The target was a DUF4160 domain-containing protein from Acetobacteraceae, possibly a single domain of it: MPTVLRFAGFRVVIYPNDHHPAHVHVIGGDGEAVFVIGKPARLIRSTGLSARDITTAQDVIEKNAEKLIQEWSAIHGNRN

The starting binder was a 90-residue helical minibinder: DLILKEFIKTVNENKKTYENLIDESPSSPDSYPEYIALLLLFFNWLRKLIKYYGELAKKKGVSGLIKKMDKKVKKSMKEMAKKVIKKMMQ

Predicted starting complex, target first:
């Protein structure tokens, strides 16, 4: 399972068969959110997460955007 | 101009994402704090986005687009606030 980051009981996952734009799945509790990696990170969708959890996830993705792009590129090649 | 078109598309897509989250929330006063939290999250995201695109416009020598971007941000903020108010009034 390609977990690249953990925070507050959530996992940040990059799946190997995804394509542009570079994005991550934030998985935890009874829900999931998907963000395009960037500053700002862009929420694509969310299910089962509170606005507080979405806010925390967005901040974590933004603070780690460079690392996450590097991890995404390592999995998908230099296609960013 | 591609920068302005990309900005507008990005704002519209994310606005729809937040509209869907508000629509999916229960229509009760117990959900009003969640609506407000989602609204504020969208506002904060817009402020970050226009900062990013404003800097990009300056680097590309098209800083005149910033007024159009600001106008779009203000319109999008007003539309989302109206949606939240309308849902609270239902």
């Amino acid at each position: 399972m390609p977990t690249v980051l953990r925070f507050a009981g959530f996992r940040v996952v990059i799946y190997p068969n995804d394509h542009h734009p570079a994005h991550v799945h934030v998985i935890g509790g009874d829900g999931e959110a998907v963000f395009v990696i960037g500053k700002p990170a862009r929420l694509i969708r969310s299910t089962g997460l509170s606005a507080r959890d979405i806010t925390t996830a967005q901040d974590v993705i933004e603070k780690n955007a460079e690392k996450l792009i590097q991890e995404w590129s390592a999995i998908h090649g230099n296609r960013n | 101009d591609l920068i302005l078109k990309e900005f507008i598309k990005t704002v519209n897509e994310n606005k729809k994402t937040y509209e869907n989250l508000i629509d999916e929330s229960p229509s009760s006063p117990d959900s009003y704090p969640e609506y407000i939290a989602l609204l504020l999250l969208f506002f904060n995201w817009l402020r970050k986005l226009i900062k990013y695109y404003g800097e990009l416009a300056k680097k590309k020598g098209v800083s005149g687009l910033i007024k159009k971007m600001d106008k779009k941000v203000k319109k999008s903020m007003k539309e989302m606030a109206k949606k939240v108010i309308k849902k609270m009034m239902q």

The site ran from the target's K39, P40 and A41 loop, along strand residues R42 to T47, through L49 and S50 to a helix bearing A51, I54, T55, Q58, D59 and E62. The binder faced it with helices 1 and 2. Every structure and binding outcome here was computed, not measured. Each mutant was built on and compared with the template, the best design up to that point.

The first mutant was L38W, in binder helix 2, where leucine rested against target A51. With L38W, the binder was predicted to hold the target less firmly. Tryptophan reached S50 and I54 as well as A51, but its bulk probably fitted poorly at the start of the target helix.

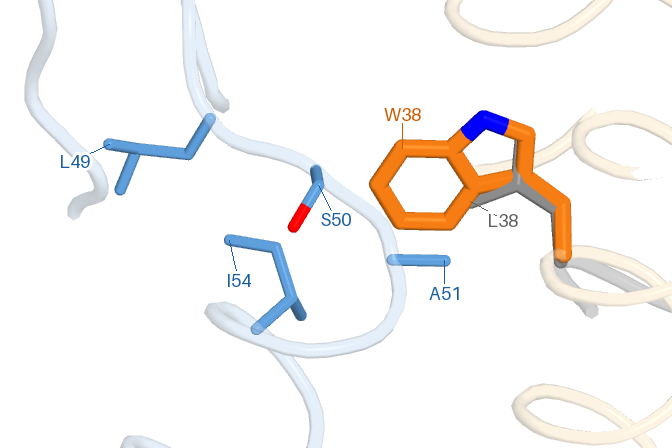
L38W beside target L49, S50, A51 and I54, with the old side chain gray, the new one orange and target residues blue. In every panel, a dashed line is a polar contact in that particular model; the text counts only contacts that most of the models share.

Y18T replaced a helix 1 tyrosine that lay against target L43. Making this edit sent predicted binding sharply down. The mutant could not be placed reliably on the target. A small, beta-branched threonine may have removed bulk that covered L43 or supported the binder's own helices.

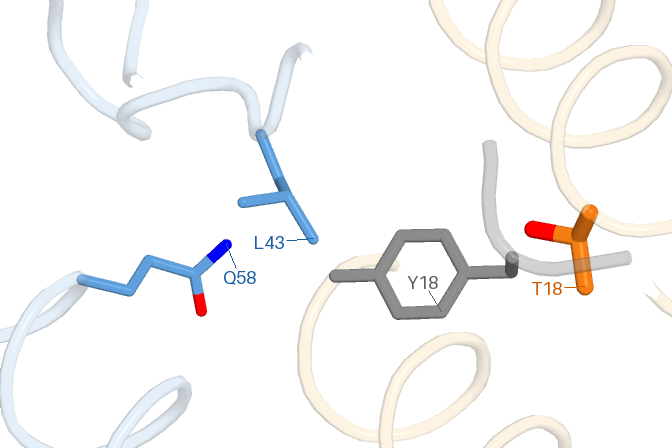
Y18T with target L43 and Q58.

L49K changed a helix 2 leucine in contact with target P40. The computed call was that binding was far down. No dependable binding geometry emerged, perhaps because a charged lysine was a poor substitute for leucine against the nonpolar proline ring.

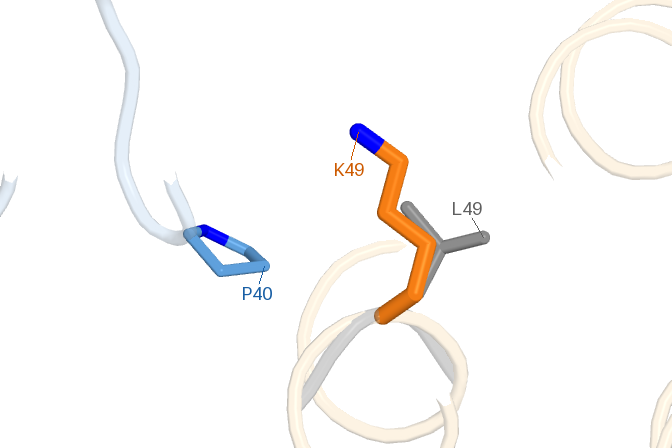
L49K with target P40.

K72A lay in helix 3, where lysine made no consistent contact with the target. When the binder took on K72A, its predicted engagement was enhanced, and the mutant became the template. Alanine stayed off the interface too, so contacts did not explain the gain. Its preference for helices may have steadied the fold.

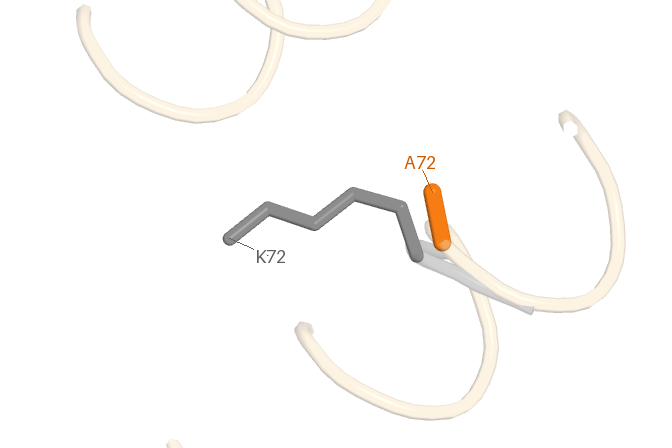
K72A, with no target residue near enough to draw.

E34S shortened a helix 2 glutamate that hydrogen-bonded to the backbone of target A51. For E34S, modelled binding was much lower. Serine made no lasting contact, and binder L38 also lost touch with A51. Backbone NH groups at the start of a helix welcome a carboxylate, so glutamate probably anchored this end of the interface.

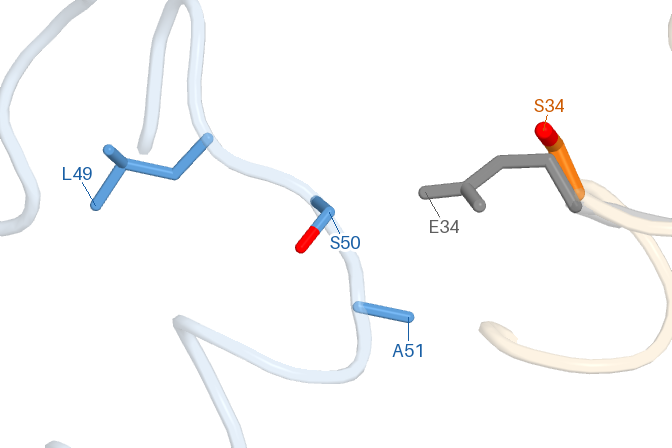
E34S with target L49, S50 and A51.

N14Q lengthened a helix 1 asparagine that sat against target R42. The predicted interaction benefited, and N14Q joined K72A in the template. Glutamine kept R42, reached L43 and hydrogen-bonded to the L43 backbone, although binder T17 lost its packing with target I44. The extra methylene likely brought the amide within reach of the strand.

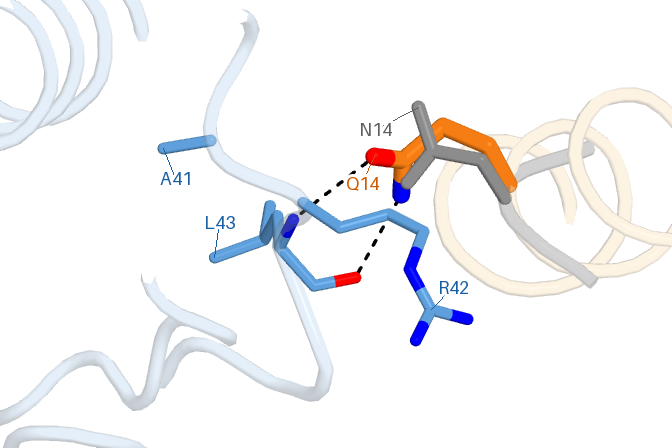
N14Q with target A41, R42 and L43.

L41Y altered a helix 2 leucine nestled against target I54 and T55. With L41Y, the modelled binder held the target less firmly. Tyrosine kept T55 but traded I54 for A51, while binder E34 gained packing against A51. The long, flat ring apparently could not reproduce leucine's hydrophobic fit with I54.

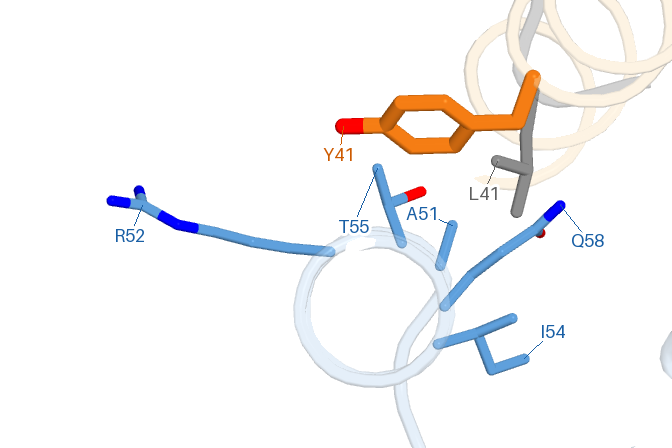
L41Y with target A51, R52, I54, T55 and Q58.

E24Q+Y52E+S76A spanned three binder helices. E24 and S76 had no regular target partners, and Y52 only grazed target K39 and P40. Making these edits raised predicted binding, and all three entered the template. Q24 hydrogen-bonded to the backbone of target S46, E52 settled against K39, and A76 stayed clear of the target. The new bond, closer packing or a steadier helix 3 could each have helped, but none could be credited alone.

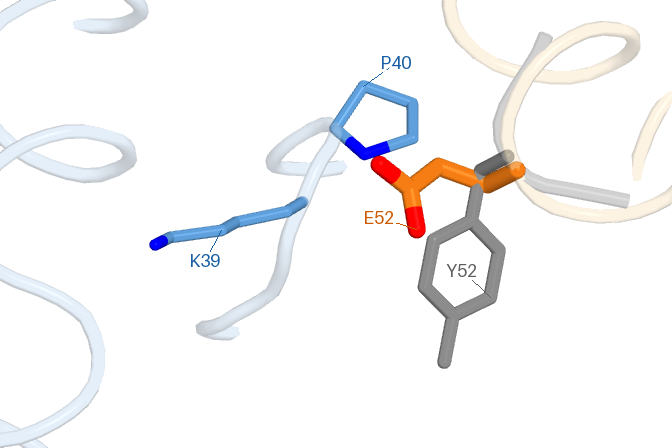
Y52E with target K39 and P40.

I50L exchanged a helix 2 isoleucine that had no persistent target contact. The call from the model was that binding was essentially flat, and the template kept I50. Leucine also stayed out of the interface, and the similar hydrophobic side chain presumably served the fold equally well.

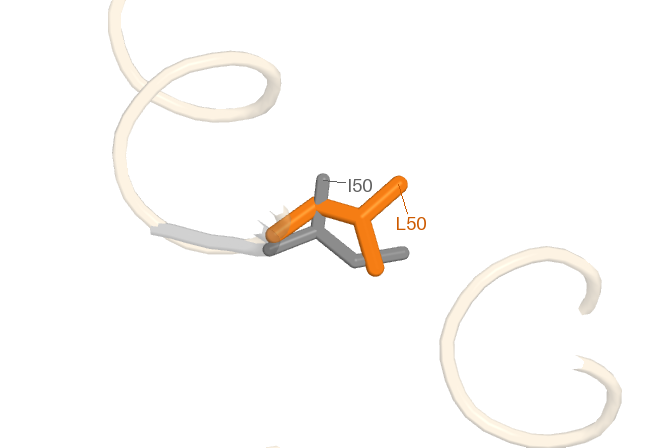
I50L, with no target residue in range to draw.

K48R+L49I+E52Q made conservative changes along helix 2. K48 formed salt bridges with target D59 and E62, both K48 and L49 touched P40, and E52 leaned on K39. When the binder took these on, its expected engagement was severely impaired. R48 kept P40 and E62 but lost D59, I49 still met P40, and Q52 only brushed K39 and P40. The missing salt bridge was a plausible cause, though isoleucine's different shape could also have mattered.

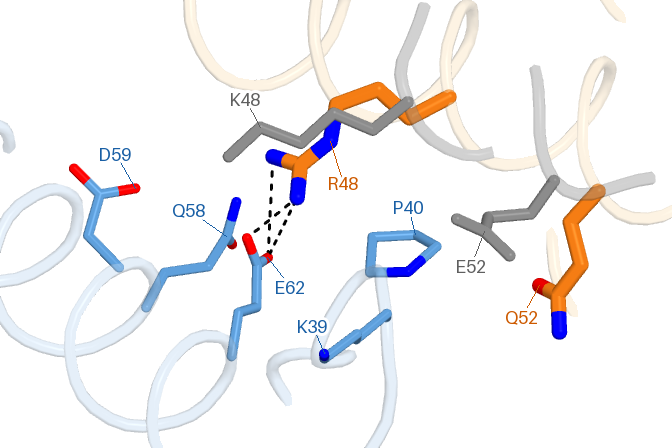
K48R and E52Q with target K39, P40, Q58, D59 and E62.

E13G+Q14H+L38H changed binder E13, salt-bridged to target R42, along with Q14, bonded to the L43 backbone, and L38, which touched A51. For this mutant, computed binding was far lower. G13 lost R42, H14 touched R42 and L43 without the hydrogen bond, and H38 still met A51. Losing those polar links probably hurt, and glycine may have loosened helix 1, but the effects could not be separated.

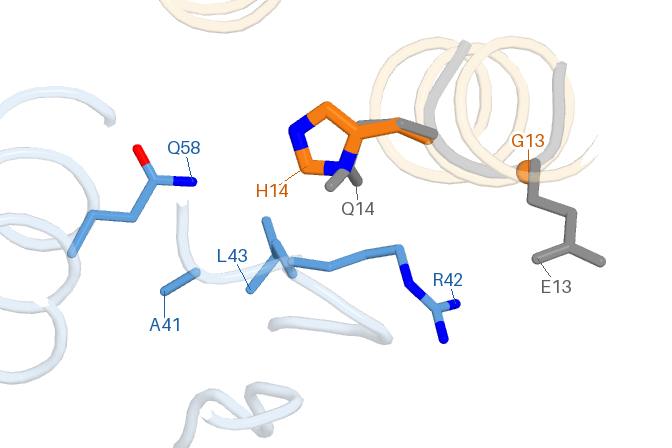
Q14H and E13G with target A41, R42, L43 and Q58.

Q14K+Y18F+E34Y replaced binder Q14 and E34, which bonded to the target backbone at L43 and A51, and Y18, which by then only skimmed L43 and Q58. The predicted interaction suffered heavily. The model found no trustworthy placement, leaving no contacts to interpret. Losing the E34 carboxylate fitted the earlier E34S result, though lysine beside target R42 or the missing tyrosine hydroxyl might have contributed.

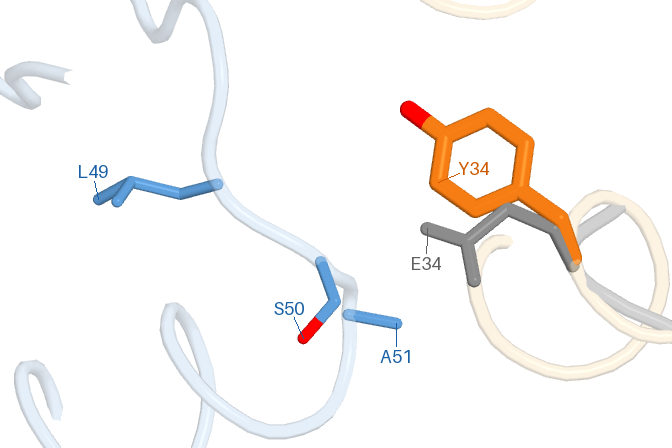
E34Y, with the mutant overlaid on the template's pose, beside target L49, S50 and A51.

T10S+E13Y+W45F changed binder residues surrounding target R42. T10 touched it, E13 paired with its charge, and W45 lay against it and P40 while hydrogen-bonding to the A41 backbone. With these edits, the binder was predicted to hold the target less firmly. S10 lost contact, Y13 met R42 without a salt bridge, and F45 kept its packing but lacked the indole NH to bond with A41. Aromatic contact seemed not to make up for these combined losses.

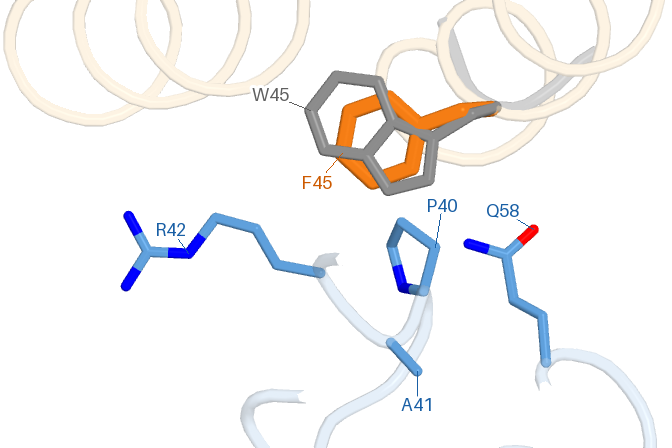
W45F with target P40, A41, R42 and Q58.

Q24Y+E34T+A37G altered binder Q24 and E34, hydrogen-bonded to the target backbone at S46 and A51, and A37, at the fringe of A51. Making these edits drove modelled binding steeply down. Neither Y24 nor T34 held a contact, and G37 remained marginal. Threonine, like serine, was probably too short to replace E34, although the lost S46 bond and a glycine within helix 2 may have added to the cost.

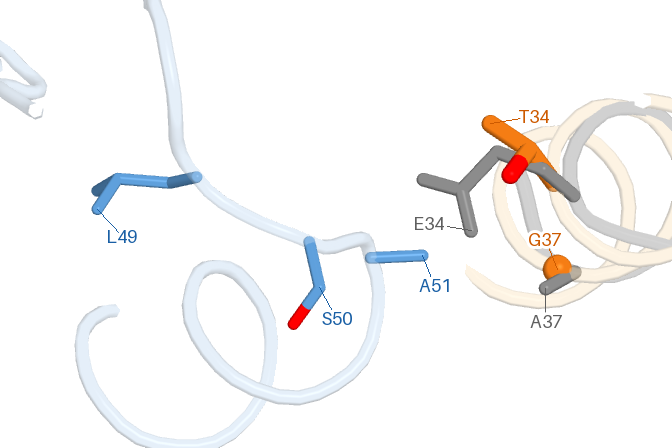
E34T and A37G with target L49, S50 and A51.

E52Q, this time alone, neutralized the binder glutamate lying against target K39. The computed call was that binding was about flat, and the template kept E52. Glutamine formed a hydrogen bond to the K39 backbone. A negative charge therefore seemed unnecessary here, which pointed to K48R, L49I or the combination as the source of the earlier drop with K48R+L49I+E52Q.

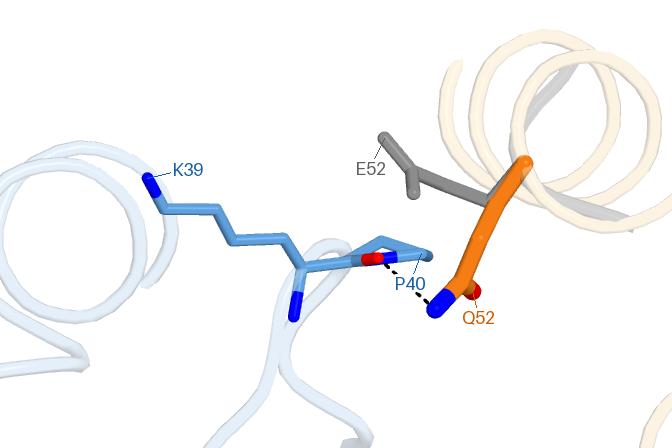
E52Q with target K39 and P40.

L38V+L41Y+K48F changed the helix 2 face where L38 met target A51, L41 met I54 and T55, and K48 touched P40 and bridged to D59 and E62. When the binder took on these edits, its predicted engagement was greatly impaired. No credible arrangement of the complex emerged. L41Y had already been unfavorable alone, and an uncharged phenylalanine at 48 and a shorter valine at 38 probably compounded the loss.

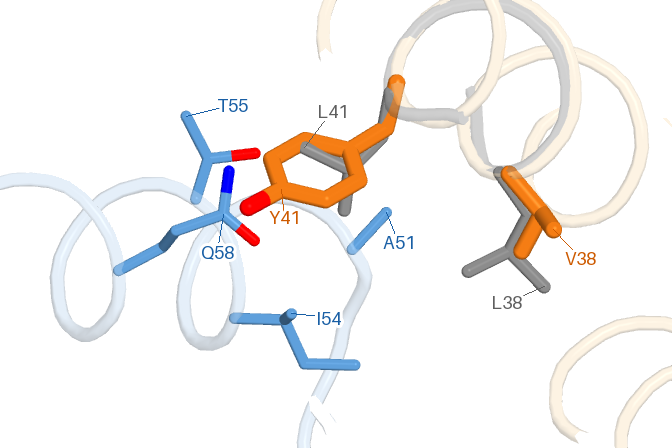
L41Y and L38V, with the mutant overlaid on the template's pose, beside target A51, I54, T55 and Q58.

The best design overall carried N14Q+E24Q+Y52E+K72A+S76A. It was predicted to bind far better than the start, with a confidently modelled interface, and had this sequence: DLILKEFIKTVNEQKKTYENLIDQSPSSPDSYPEYIALLLLFFNWLRKLIKEYGELAKKKGVSGLIKKMDKAVKKAMKEMAKKVIKKMMQ

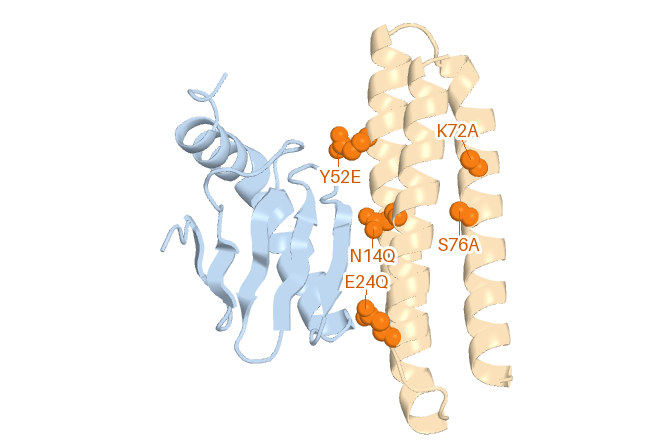
The final complex, with the target pale blue, the binder pale orange and side chains that differ from the start as orange spheres.

For this target, the predictions favored polar side chains able to reach its backbone. The clearest cases were binder glutamate 34 at target A51 and glutamine 14 at L43, both tested singly. Glutamine 24 at S46 and tryptophan 45 at A41 made similar bonds, and glutamate 13 and lysine 48 matched the charges of target R42 and of D59 and E62, but these were tested only in combinations.

The preferred hydrophobic contacts were leucines, at binder 38 against target A51, 41 against I54 and T55, and 49 against P40. Tyrosine 18 was favored over threonine despite its light contact in later models. Binder T10, T17 and L21 lined the target strand, though T17 and L21 were never varied. Position 52 accepted glutamate or glutamine beside K39, and alanine was favored at 72, away from the interface. The predictions argued against large aromatics at 38 or 41, lysine at 49, a small residue at 18 and any shortening of glutamate 34.